The target is PTS sugar transporter subunit IIA.

Target sequence: MEEKIILLTHGDWGKALKSSVEMILGKADFVSAVALTPEMLLAEFRQAVEAAILAEVKKAQEKHVLLHITLMTDVFGGTPTNVAAVIAKEREDCAISVITGLNCPLLIEACTQISFGGELDIKKVLASCQSSIFDVMEKITGK

Starting minibinder: SELLEIADKFIEMSRYMIAMPGRQPEGWDELVAESYEVVEKLLDMEAKAKGPESKKIQRRVFV

All structures and binding outcomes here are computed predictions, and none has been measured.

S14L changes a serine in the binder's first helix that hydrogen bonds to the target's N82 and the backbone of its G77. Were the binder to take this mutation, the predicted result would be a loss of binding. The mutant cannot be placed reliably on the target, but the likely problem is that a leucine side chain is bulkier and cannot hydrogen bond.

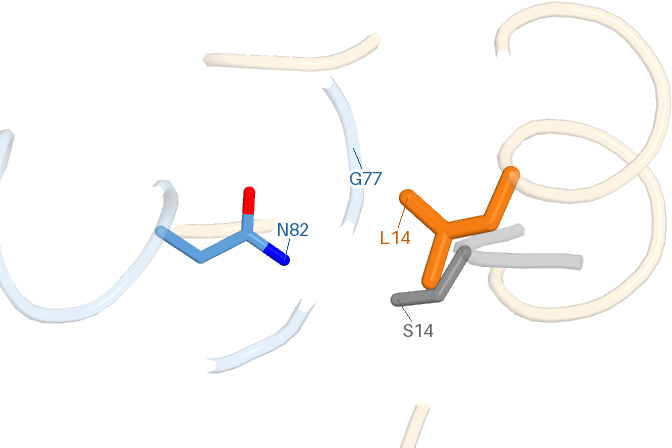
S14L beside target G77 and N82, with the old side chain in gray, the new one in orange and target residues in blue. Dashes in these pictures mark polar contacts in a single prediction; some don't hold up in repeat predictions, and the text doesn't count them.

V63L alters the binder's C-terminal residue, whose backbone hydrogen bonds to target H10 and T79. Set against the parent sequence, the best design so far, this mutant is predicted to bind about equally well. Those bonds survive, as you would expect of main-chain contacts, though some helix 2 packing against target R46 and V86 drops out. Valine stays.

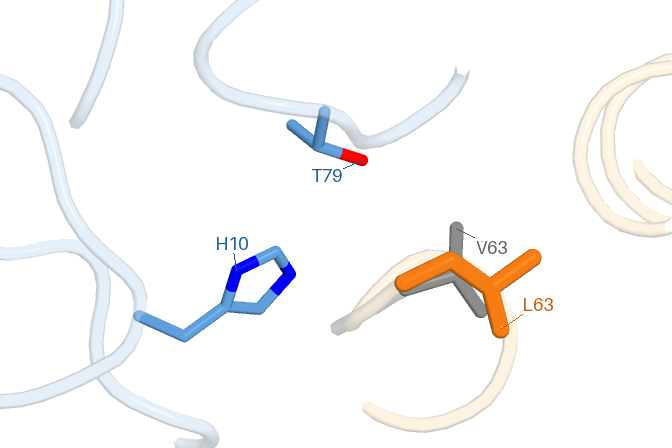
V63L with target H10 and T79.

L43D replaces a helix 2 leucine that rests against target L42, R46 and V86. Predicted binding is weaker than for the parent sequence. There is no trustworthy model of the complex, but a short, charged side chain is probably a poor match for this largely greasy patch.

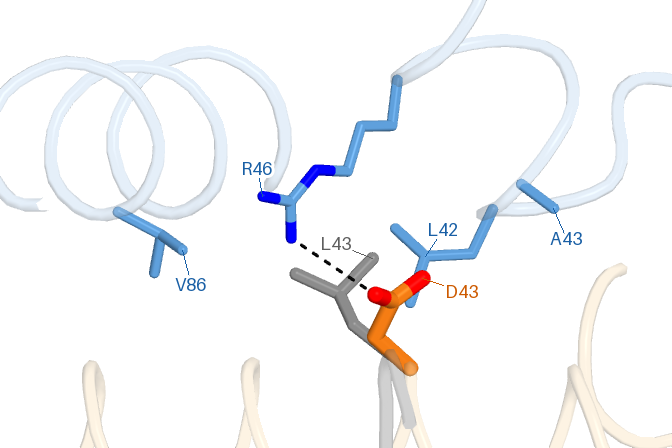
L43D near target L42, A43, R46 and V86.

P21A swaps a helix 1 proline that makes no consistent contact with the target. This one seems to help predicted binding a great deal. The alanine sits against target F76, while binder V39 loses touch with target V86. The gain plausibly comes from extra cover for the aromatic ring, and perhaps from freeing the helix of proline's constraints. P21A joins the parent sequence.

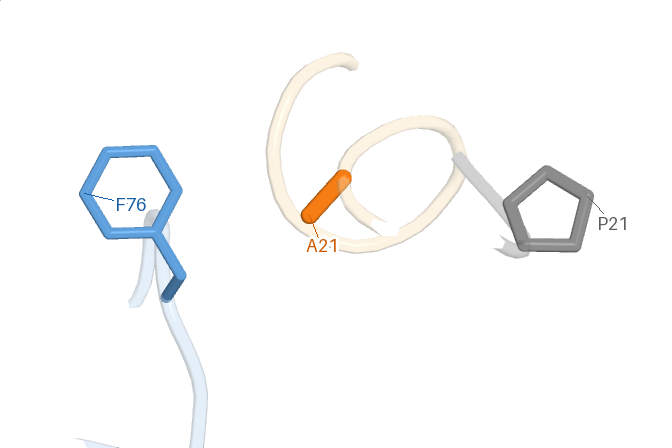
P21A beside target F76, with the old binder overlaid on the new pose.

F62N is in the binder's tail, where phenylalanine lies against target H10, L36, T37 and P38. Making this swap would leave computed binding about where it is. Asparagine keeps the L36 contact and hydrogen bonds to the target's M40 backbone, while neighboring contacts rearrange. Polar bonding may offset the lost ring packing. The mutation is not kept.

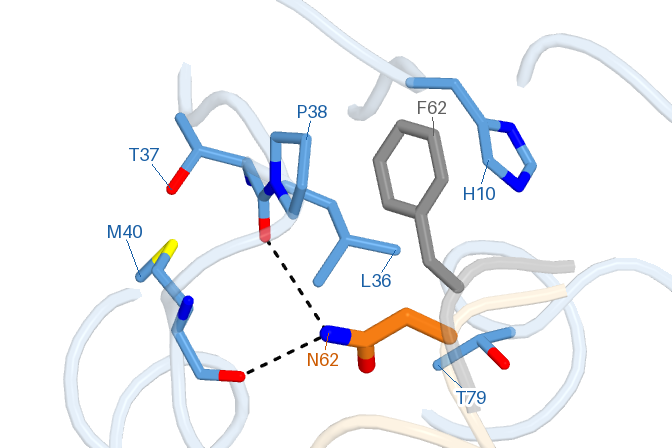
F62N among target H10, L36, T37, P38, M40 and T79.

E46A trims a helix 2 glutamate that touches target L41 and L42 and hydrogen bonds to the backbone of target L42 and A43. Compared with the parent sequence, the mutant is a stronger predicted binder. Alanine only grazes the target, but binder F10, L43 and K55 now reach target N82, V83 and L41, respectively, while binder Q58 lets go of target E39. Removing a charge that is costly to bury may let the surfaces settle together. E46A is carried forward.

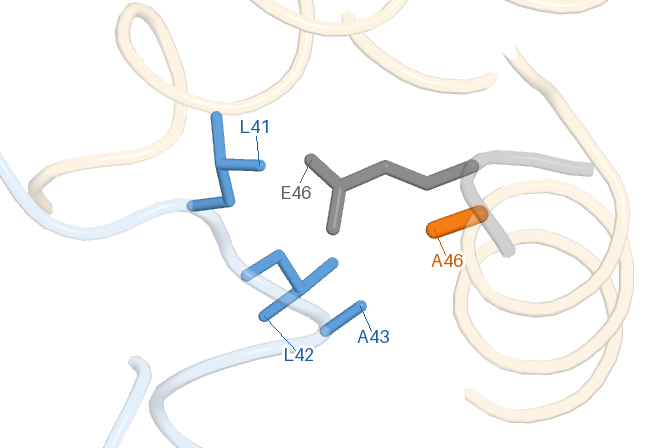
E46A with target L41, L42 and A43.

W28I changes a helix 2 tryptophan that leans on target F76. Modelled binding strength falls below that of the parent sequence. Isoleucine makes no lasting target contact, presumably because it is too short to reach the ring, and binder L43 also slips off target V83.

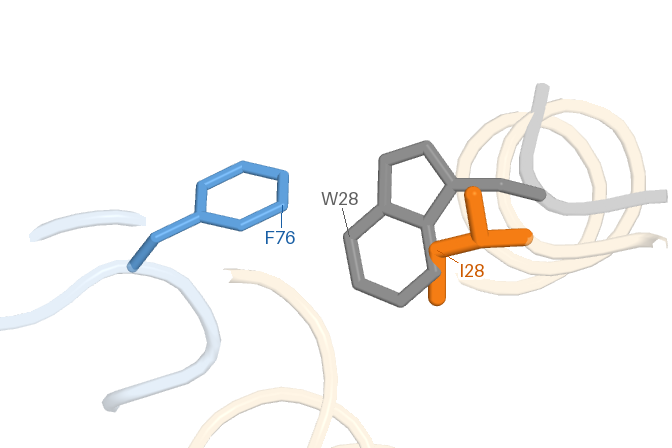
W28I beside target F76.

V39L enlarges a helix 2 valine that contacts target N82 and V86. The mutation seems to hurt predicted binding badly. Leucine touches the same residues, but binder F10 leaves target N82, and binder S14 loses its hydrogen bonds to target G77 and N82. Even one extra carbon may be enough to wedge helix 1 out of position.

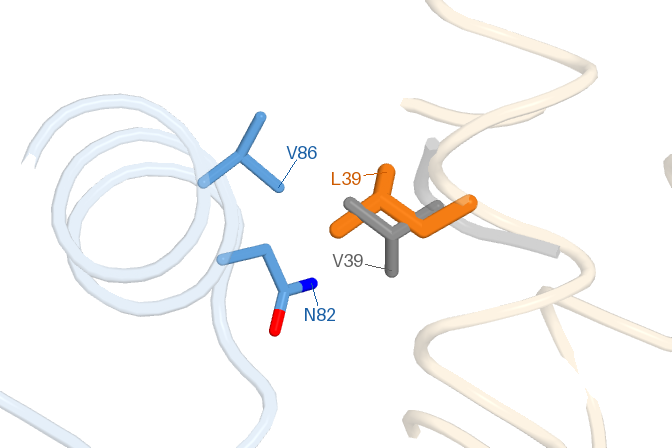
V39L with target N82 and V86.

F62P removes the tail's aromatic ring from target H10 and the L36 to P38 stretch. With proline here, the binder would be expected to lose affinity. Proline meets target L36 and T79, but hydrogen bonds from binder Q58 to the target's L42 backbone and from the binder's V61 backbone to target T79 disappear. Since asparagine is tolerated, proline's rigidity is a likelier culprit than the missing ring.

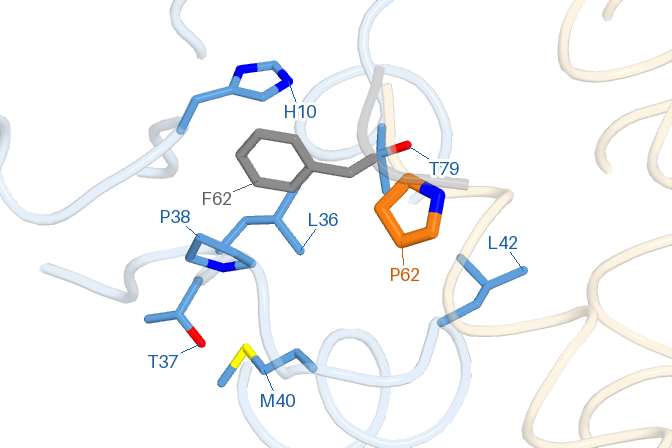
F62P among target H10, L36, T37, P38, M40, L42 and T79.

V39Y puts an aromatic ring in place of the valine facing target N82 and V86. Next to the parent sequence, this mutant is predicted to be a much weaker binder. Tyrosine additionally reaches target L42, but binder S14 loses its bond to target N82, and binder E40 and L43 come off target V86 and V83. Again, bulk appears to disturb the neighbors.

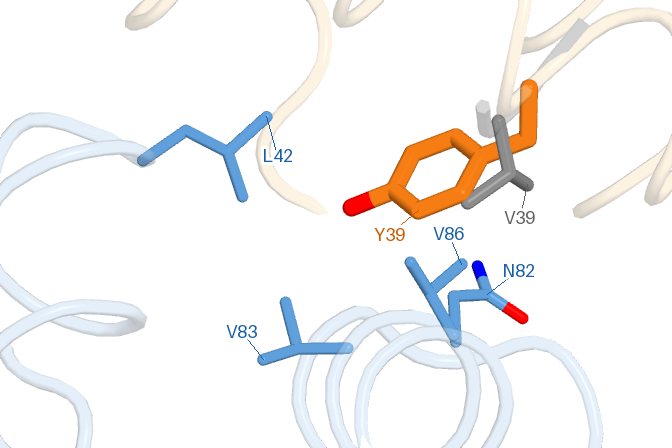
V39Y near target L42, N82, V83 and V86.

F62K puts lysine where phenylalanine covers target H10, L36, T37 and P38. Computed binding looks level with the parent sequence. Lysine lies along target L36 and M40 and hydrogen bonds to the backbone of target T37, P38 and M40. As with asparagine, this looks like an even trade of ring packing for polar contacts, and F62 stays.

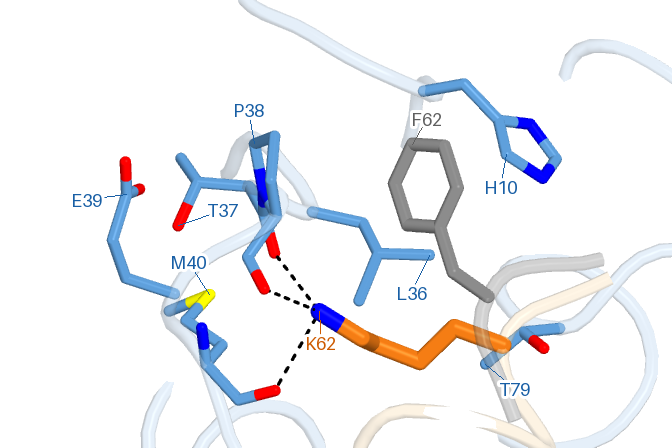
F62K with target H10, L36 through M40, and T79.

F10Y adds a hydroxyl to a helix 1 phenylalanine that rests on target N82. The predictions suggest it helps binding considerably. Tyrosine keeps that packing and hydrogen bonds to target T79 and N82. The hydroxyl seems well placed to satisfy these polar residues, which apparently outweighs losing binder V61's bond to T79 and binder E40's contact with target V86. F10Y enters the parent sequence.

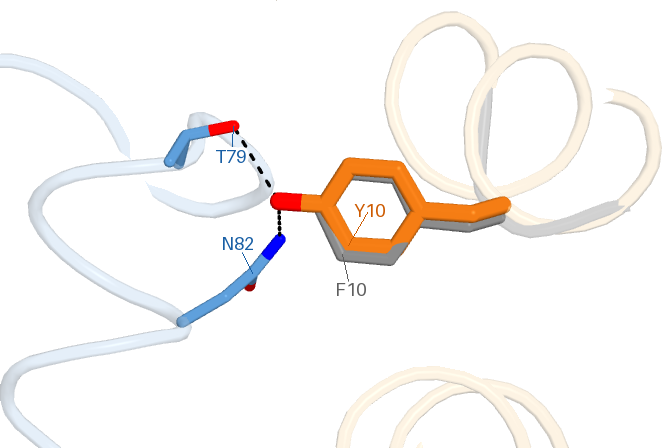
F10Y beside target T79 and N82.

A21M lengthens the helix 1 alanine that touches target F76. Taking on this mutation would cost the binder predicted affinity. Methionine still touches F76, so the contacts don't explain the drop. With proline also faring worse than alanine, the site may prefer something both small and helix-friendly.

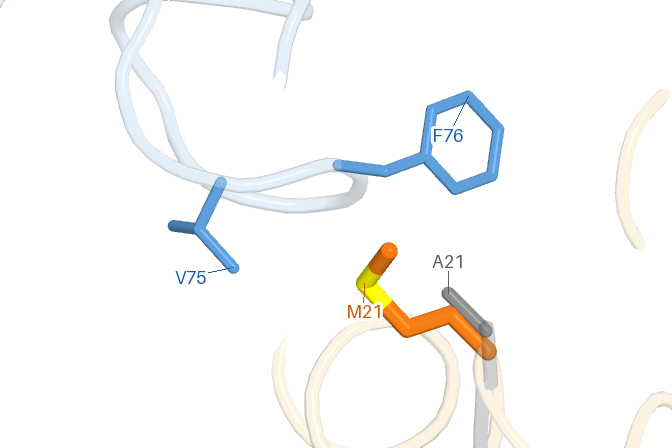
A21M with target V75 and F76.

R59M replaces a helix 3 arginine that, in the current parent sequence, lies against target E39 and L41 and hydrogen bonds to the E39 backbone. By comparison, the mutant is modelled as a weaker binder. Methionine merely brushes target P38, and binder S14 loses its bond to target N82, although binder V61 regains its bond to target T79. Arginine's reach and polar tip probably help hold this target loop.

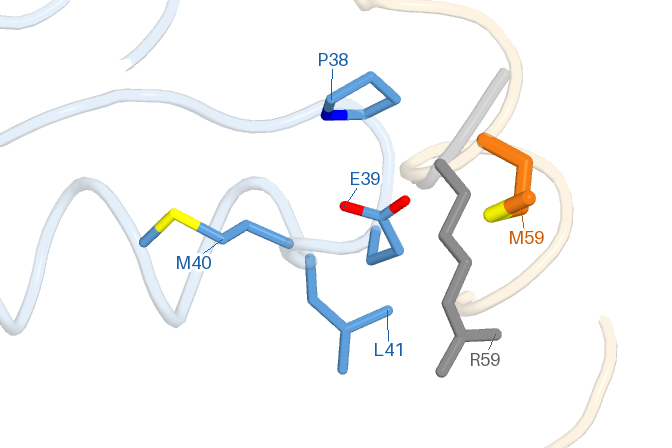
R59M near target P38, E39, M40 and L41.

L43E puts an acid in place of the helix 2 leucine now nestled against target L42, V83 and V86. Expected binding strength is far lower than for the parent sequence. Glutamate keeps target L42 and forms a salt bridge with target R46, but gives up the valines. Binder V61 recovers its bond to target T79, while binder S14 loses its bond to target N82. Together with L43D, this suggests that a charge here cannot replace hydrophobic packing.

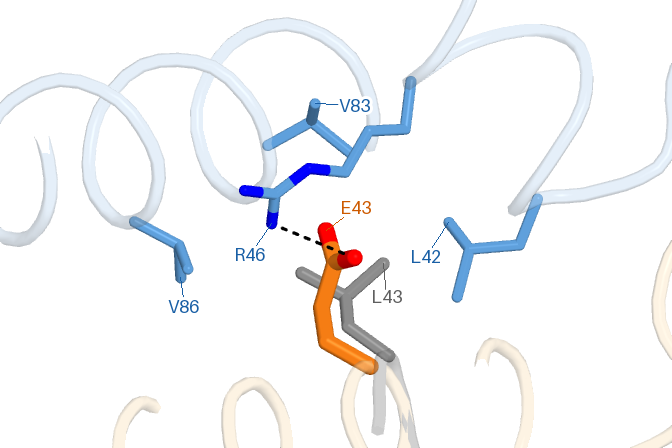
L43E with target L42, R46, V83 and V86.

L4K changes a helix 1 leucine with no persistent target contact. It seems not to matter for predicted binding. Lysine also stays clear of the target, which likely explains the indifference, although binder V61's bond to target T79 reappears. The parent sequence is unchanged.

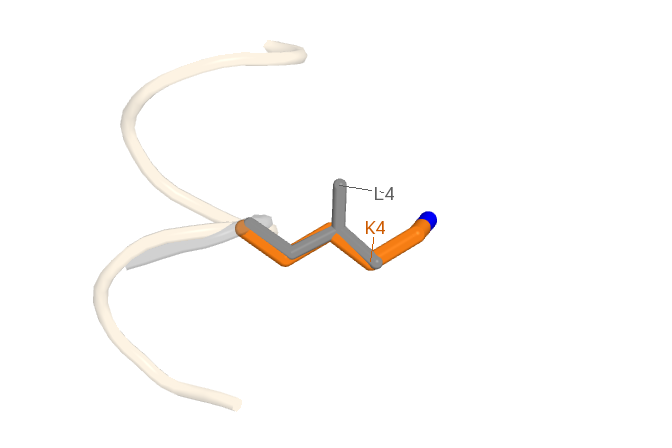
L4K, with no target residue close enough to draw.

K55E reverses the charge of a helix 3 lysine that touches target L41. Were the binder to adopt it, we would expect essentially no change in binding. Glutamate touches L41 too, so the contact probably depends on the side chain's carbon stem more than its charge. Lysine stays.

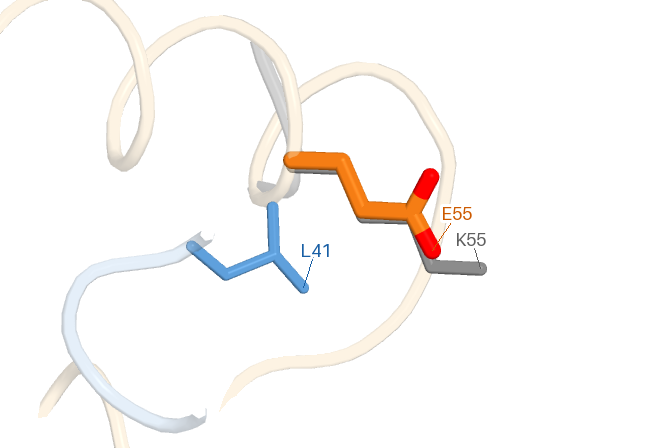
K55E beside target L41.

V39E introduces a charge at the helix 2 valine, which now contacts only target N82. Against the parent sequence, this mutant is a far weaker predicted binder. Glutamate also reaches target V83 and V86, and binder E40 regains V86. However, binder M17 leaves target F76, binder L43 leaves V83, and binder Y36 loses its hydrogen bond to N82. Crowding would fit all the V39 mutants, perhaps made worse here by burying a charge.

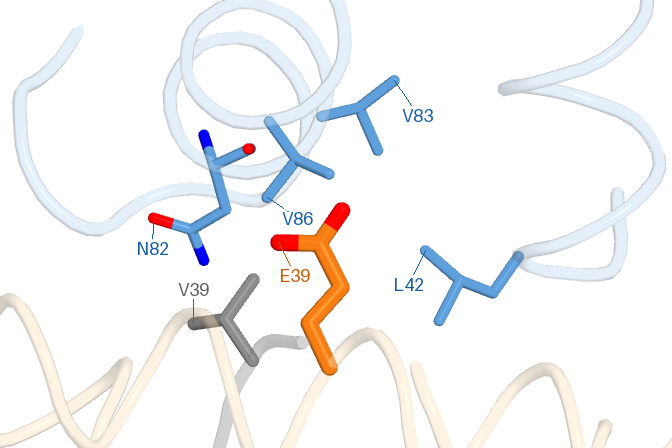
V39E near target L42, N82, V83 and V86.

The best design overall carries F10Y, P21A and E46A, and is predicted to bind far better than the start, with a confidently modelled interface.

Final sequence: SELLEIADKYIEMSRYMIAMAGRQPEGWDELVAESYEVVEKLLDMAAKAKGPESKKIQRRVFV

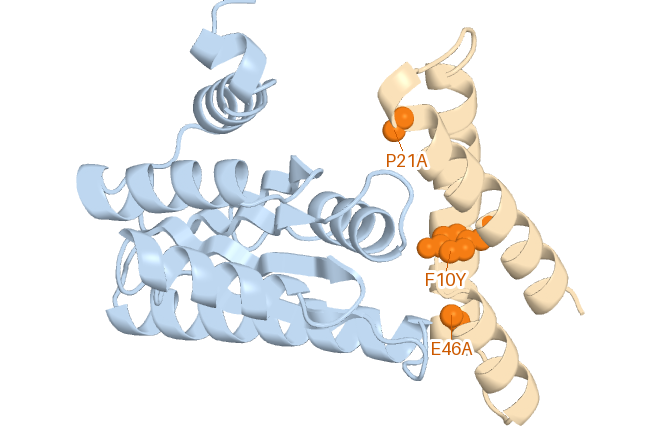
The final complex, with the target in pale blue, the binder in pale orange and the side chains changed by F10Y, P21A and E46A as orange spheres.

For this target, the predictions favor a polar center flanked by hydrophobic packing. Binder Y10, S14 and Y36 offer hydroxyls to target N82, with Y10 also bonding to target T79 and S14 to the target's G77 backbone. On one side, binder M17, a small A21, a large W28 and V32 surround target F76, with binder I18 on the same loop. On the other, binder L43 covers target L42, V83 and V86, and alanine is preferred to glutamate at binder position 46. Binder Q58 and R59 hydrogen bond to the target backbone between E39 and A43, and binder E40 pairs with target K89, though Q58 and E40 are not tested by mutation.

The predictions leave some freedom at binder positions 4, 55, 62 and 63. They argue against anything larger than valine at binder position 39, acids at 43, leucine at 14, isoleucine at 28, methionine at 21 or 59, and proline at 21 or 62.